The site on this ABM domain-containing protein from Eubacteriales poses a problem of mixed chemistry. Leucines and valines from helices and strands lie among glutamines and charged side chains, so a binder has to cover nonpolar surface without leaving polar groups cut off from both water and partners.

Target sequence: MIIAITSFKTKPGQRSEFVELAQDCIKGTHAEKGNVMYEALLAPEDENTVFYIEQWENLETAVAHLQAPHYLAFSQKSVELRVGEPKVELFNAEKLTPEDFRKIFDNIPKTK

Starting design, a 68-residue helical minibinder: NSSSSDLEAEIEKFIAAVLQQAVDAIKKFKDGPDDGDEDSYKKLKKKIRALLDRIAILLAFLEIAQQQ

Modelled complex:
Amino acid sequence: MIIAITSFKTKPGQRSEFVELAQDCIKGTHAEKGNVMYEALLAPEDENTVFYIEQWENLETAVAHLQAPHYLAFSQKSVELRVGEPKVELFNAEKLTPEDFRKIFDNIPKTK
Amino acid sequence: NSSSSDLEAEIEKFIAAVLQQAVDAIKKFKDGPDDGDEDSYKKLKKKIRALLDRIAILLAFLEIAQQQ
């Protein structure tokens, strides 16, 4: 699965408006094929930072999101509310299960 | 069902299309807005920034695709 963490720096006093502008994009994204999570997160100690945390089933569905009308509209409208370019970090990740946890313990040498 | 090389090609085609949109917008910017229309100039500048940001994001996706 793909995890994306995107950060935006907003102009002073613009963070709430930025998040409000993002609501249509968030709602539209939740309806996209392969979207598992798509949420805006506020940094309580940095009033001009907004994070997006995203989870996609695979890279193909995450790339398709970049062509979605709700994303394109947000990306253009948000320019005047932010400073600089967004910063994007992408991870190819697997969610750990209880069985994965057991496999970790089973790799510890055992004495009979 | 796409192979990793097919997805890379798709992302590269997407980057090329966005680059062409940025080139076209920059040409309009250099030709100038309608006489003294500050709003048209400001909107074009924002469009160019948004296009450049999309290219940067697409390059990040391409890098991940190349690792698969």

All structures and binding outcomes here come from computation, and none has been measured. Each mutant is made from the working design, the best one up to that point.

## Mutant 1: I11M+F14S+I64M

Binder I11 and F14 sit in helix 1 and I64 in helix 2. Their partners are unknown, because the starting design cannot be placed reliably on the target. The changes are predicted to make little difference and are dropped. The placement remains uncertain.

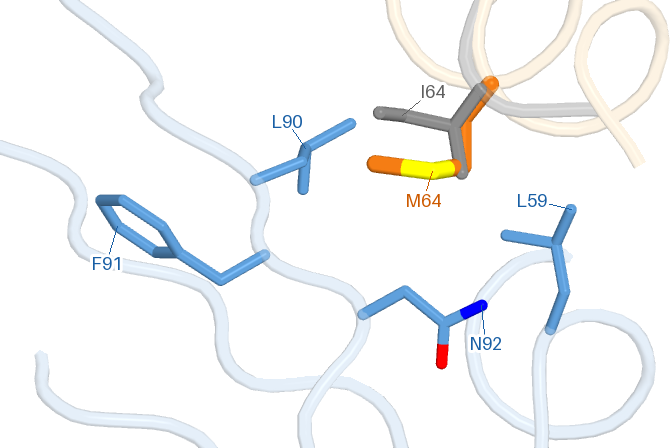
I64M, with the old side chain gray, the new one orange, and target L59, L90, F91 and N92 blue. Dashes in these pictures mark polar contacts in a single prediction; a bond that most other predictions lack is treated as absent in the text.

## Mutant 2: E10D+I11E

In helix 1, an acid is shortened and an isoleucine becomes glutamate; neither has assignable contacts. The mutant is inferior by the score and is discarded. With no settled pose, contacts cannot explain why.

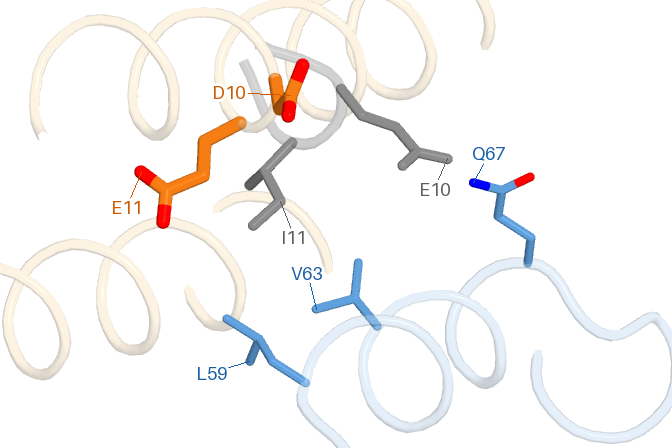
E10D and I11E, with target L59, V63 and Q67.

## Mutant 3: F61L

Leucine replaces a helix 2 phenylalanine whose partners are likewise unknown. The change is predicted to be helpful, and this becomes the working design. The binder now has a defined pose, with L61 against target L59, V63 and L90. Leucine probably fits this aliphatic patch more easily than a broad, rigid ring.

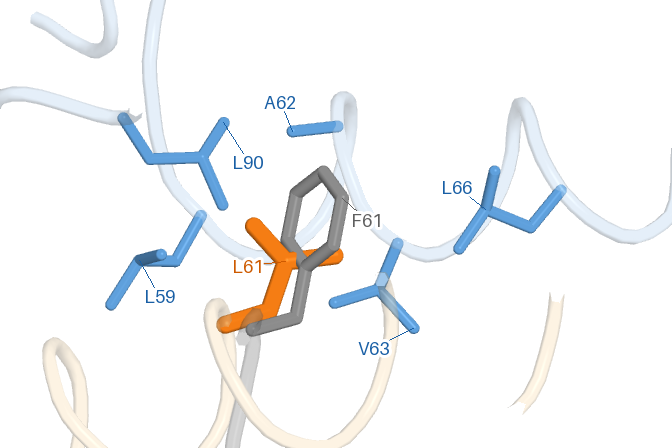
F61L, with target L59, A62, V63, L66 and L90.

## Mutant 4: K46Q

Binder K46, in helix 2, lies against target V79 and E80, forming a salt bridge with the latter. Glutamine gives a better predicted binder and is kept. It retains the V79 contact and hydrogen-bonds to E80, while binder K42 takes over the salt bridge and binder K47 meets target Q76. The gain may come from this wider network.

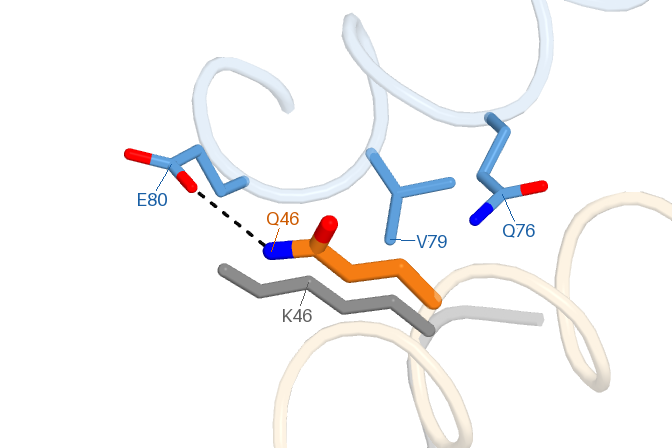
K46Q, with target Q76, V79 and E80.

## Mutant 5: S2Y+I57V+L61V

Binder S2, in a loop, has no lasting partner. In helix 2, I57 touches target L66 and V88, and L61 covers target L59, V63 and L90. The combination is predicted to be very damaging and is rejected. The pose is no longer reliable, plausibly because the shorter valines underfill the hydrophobic interface, though no change is isolated.

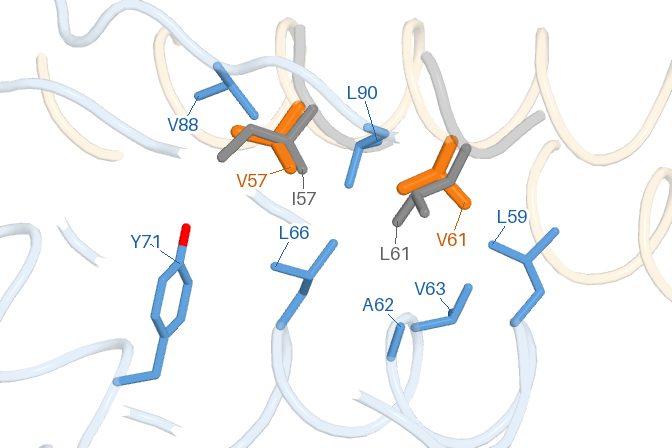
I57V and L61V, with target residues including L59, V63, L66, V88 and L90.

## Mutant 6: L7Y+L61F

Binder L7, in helix 1, rests on target L59 and E60, while L61 shares target L59 and reaches V63 and L90. Making both aromatic yields a poorer predicted binder, so the leucines stay. Yet Y7 adds target V63 and a hydrogen bond to the E60 backbone, and F61 adds target A62 and L66. The rings may touch more while fitting less comfortably, consistent with the earlier result at position 61.

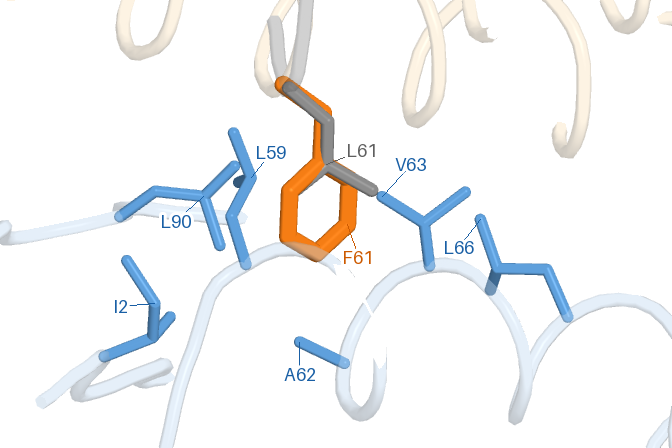
L61F, with target I2, L59, A62, V63, L66 and L90.

## Mutant 7: Q46R+A50L+A60Y

Along helix 2, Q46 contacts target V79 and E80, A50 sits against target S75 and Q76, and A60 grazes target L90. Enlarging all three is far inferior by the score, and none is kept. No dependable pose remains. Crowding at the close-set A50 is one possibility, but the other changes could also be responsible.

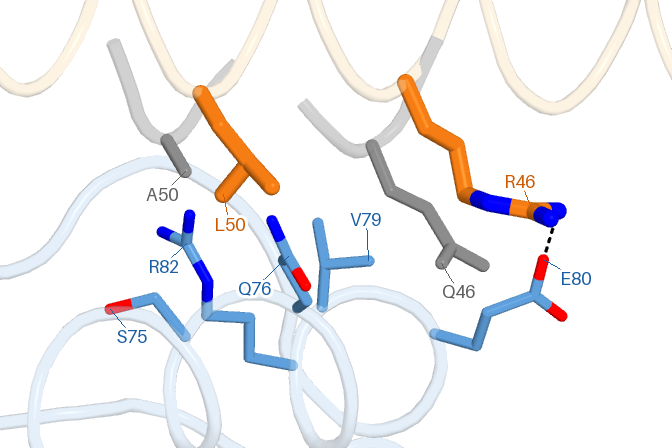
Q46R and A50L, with target S75, Q76, V79, E80 and R82.

## Mutant 8: R54V+I64Y

Binder R54, in helix 2, lies along target L66 and L72 and hydrogen-bonds to the L66 backbone; binder I64 touches target L59 and L90. The pair is predicted to be very harmful and is dropped. The placement becomes uncertain, perhaps because valine lacks arginine's reach or tyrosine crowds the target leucines.

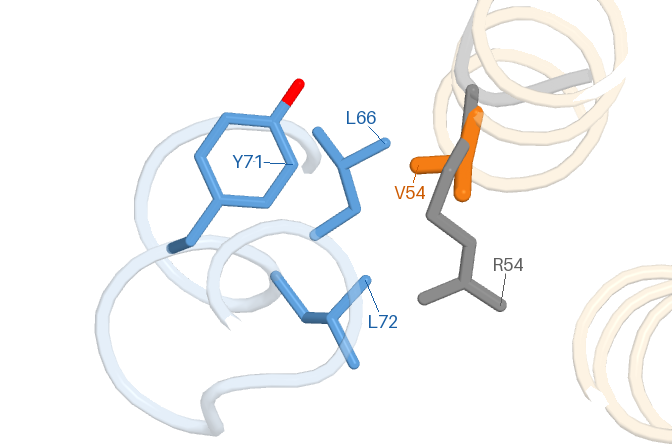
R54V, with target L66, Y71 and L72.

## Mutant 9: I11E+K43E

Binder I11 now rests on target V63, and K43, in helix 2, just brushes target Q76. The glutamates make a much poorer predicted binder and are rejected. The defined pose is lost. Putting a carboxylate against valine is a likely cost, although I11E again comes with another change.

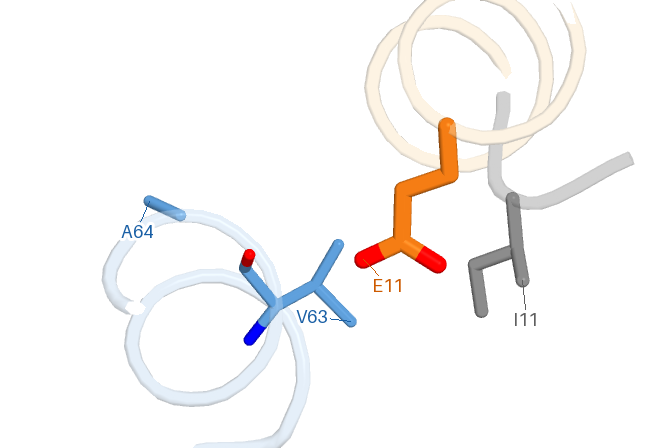
I11E laid onto the earlier design's pose, with target V63 and A64.

## Mutant 10: R54L+I64P

These changes again replace the binder arginine on target L66 and L72 and the isoleucine on target L59 and L90. By the score the mutant is far inferior, and it is set aside. It cannot be placed with confidence. Proline may disrupt the end of helix 2, and leucine cannot supply arginine's polar tip.

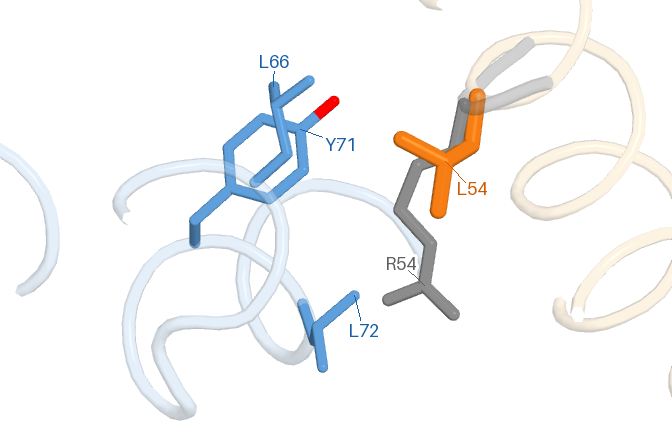
R54L, with target L66, Y71 and L72.

## Mutant 11: K42R+K43V+R49H

In helix 2, K42 pairs with target E80, K43 skims target Q76, and R49 touches target V79 near the like charge of target R82. The changes are predicted to be tolerated, without gain, so the working design stands. R42 keeps the salt bridge, and V43 and H49 keep their predecessors' partners. Removing the apparent repulsion brings no net benefit in this combination.

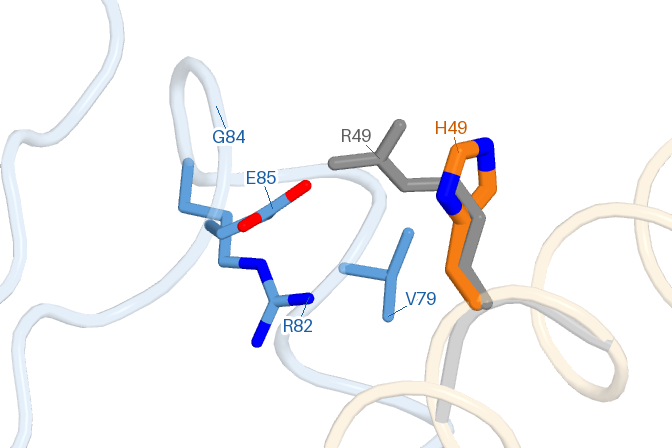
R49H, with target V79, R82, G84 and E85.

## Mutant 12: F14Y+R49Y

Binder F14 lies on target V63, L66 and Q67, and binder R49 is still on target V79, close to R82. The tyrosines are predicted to be advantageous and are carried forward. Y14 gives up V63 but hydrogen-bonds to the target L66 backbone, while Y49 covers V79 without a charge. Binder I64 gains target N92, and binder R54 loses its bond to L66. Either the new hydrogen bond or the neutral aromatic packing could explain the gain.

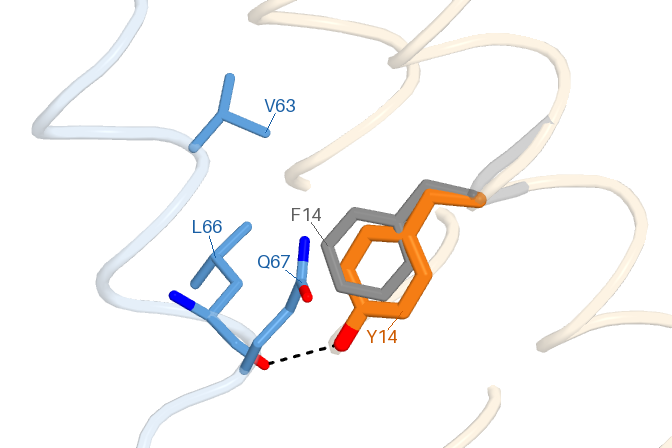
F14Y, with target V63, L66 and Q67.

## Mutant 13: K47L

Binder K47 leans on target Q76 from helix 2. Leucine is predicted to be harmless but no better, and is not adopted. It makes the same contact, suggesting that lysine's hydrocarbon stem matters more here than its charge.

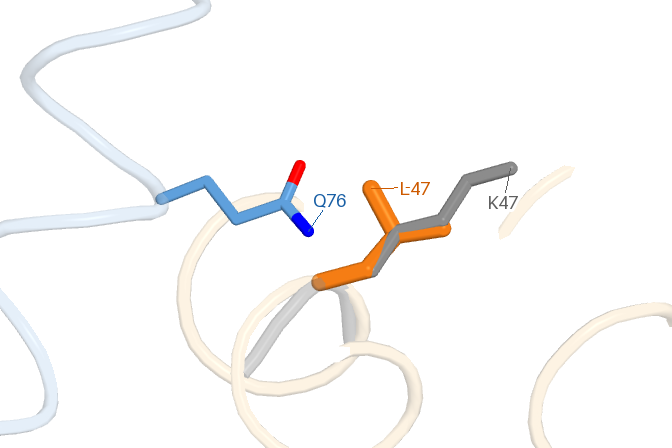
K47L, with target Q76.

## Mutant 14: L51H

Binder L51, in helix 2, makes no persistent contact with the target. Histidine is predicted to be highly damaging, so leucine stays. H51 has no steady partner either, while binder Q46 adds packing against target E80 and binder R54 regains its backbone hydrogen bond. These contacts do not explain the loss; perhaps leucine supports the binder's own fold.

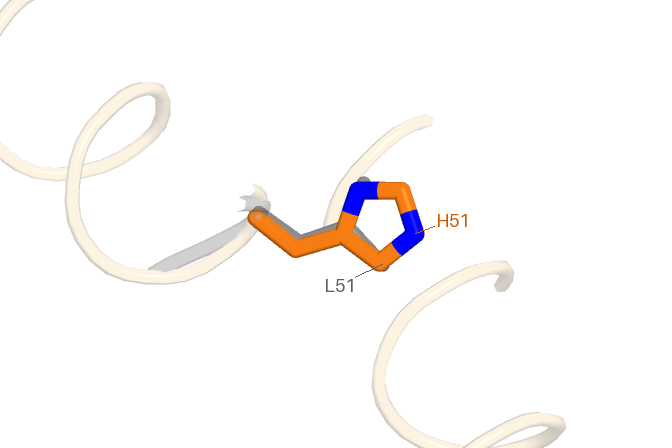
L51H, with no target residue close enough to be drawn.

## Mutant 15: R54K

Binder R54 now lies against target L72. Although lysine preserves the charge, it gives a far poorer predicted binder and is rejected. K54 leaves L72 to touch target L66 and hydrogen-bond to its backbone, and binder Y14 picks up target V63. Arginine's length and flat guanidinium group may matter more than charge alone.

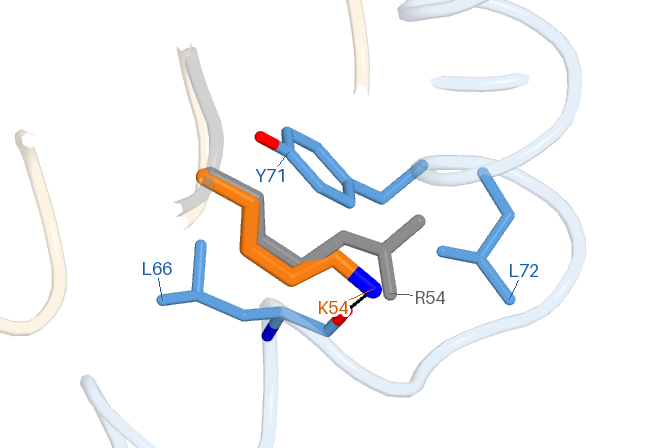
R54K, with target L66, Y71 and L72.

## Mutant 16: L19K+K47L+A60M

Binder L19, in helix 1, has no regular target partner; in helix 2, K47 touches target Q76 and A60 scarcely reaches target L90. This mutant is superior by the score and becomes the working design. K19 makes no steady contact, L47 keeps Q76, and M60 extends over target V88 and L90. Methionine's added packing is an attractive explanation, since K47L alone is neutral, but L19K may also contribute.

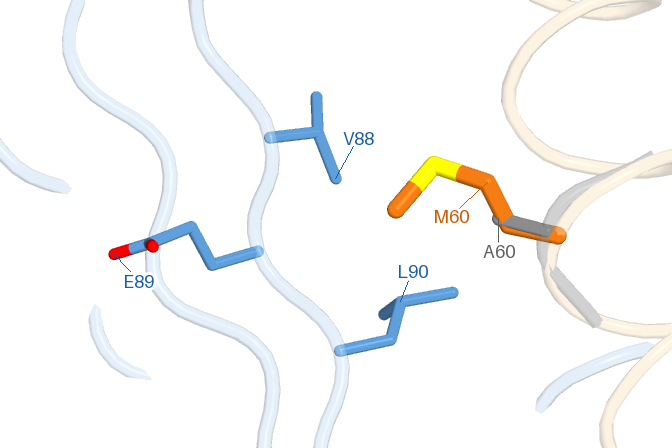
A60M, with target V88, E89 and L90.

## Mutant 17: A65N

Binder A65, late in helix 2, makes only glancing contact with target L59. Asparagine is predicted to be harmful and is not kept. It sits more fully against L59, but a polar amide probably suits that surface poorly, and asparagine is less favorable in a helix than alanine.

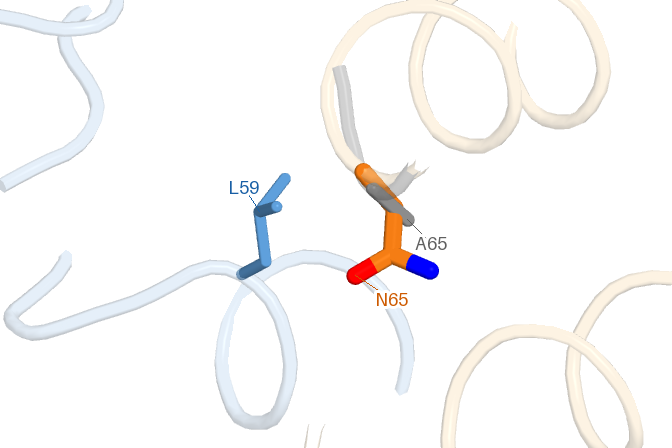
A65N, with target L59.

## What the target wants

The best design is mutant 16, which carries F14Y+L19K+K46Q+K47L+R49Y+A60M+F61L. It is a far better predicted binder than the start, with a confidently modelled interface.

Final sequence: NSSSSDLEAEIEKYIAAVKQQAVDAIKKFKDGPDDGDEDSYKKLKQLIYALLDRIAILLMLLEIAQQQ

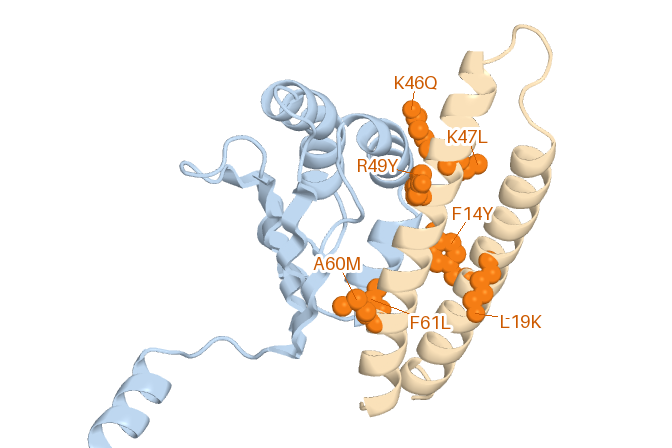
The final complex, with the target pale blue, the binder pale orange, and side chains that differ from the start as orange spheres.

The predictions favor a hydrophobic face on binder helix 2, where I57, L58, M60, L61 and I64 cover target L59, V63, L66, V88 and L90. Leucine is preferred to phenylalanine at 61, whereas methionine at 60 has support only in combination. Helix 1 adds L7 and I11 on target L59 and V63, and Y14, whose hydroxyl can reach the target L66 backbone.

At the more polar end, the predictions favor binder Q46 and a positive residue at 42, both facing target E80. Binder position 54 does best as arginine, against target L72. Positions 47 and 49 are more permissive, accepting different side chains that still cover target Q76 and V79. Binder A50 sits against target S75 and Q76, and binder D53 forms an untested salt bridge with target R82.

The predictions argue against lysine at binder position 54, histidine at 51 and asparagine at 65. Less certainly, because the changes came in groups, they disfavor an acid at 11, bulk at 50, valines at 57 and 61, and proline or tyrosine at 64. Fit appears to matter more to this surface than added contact alone.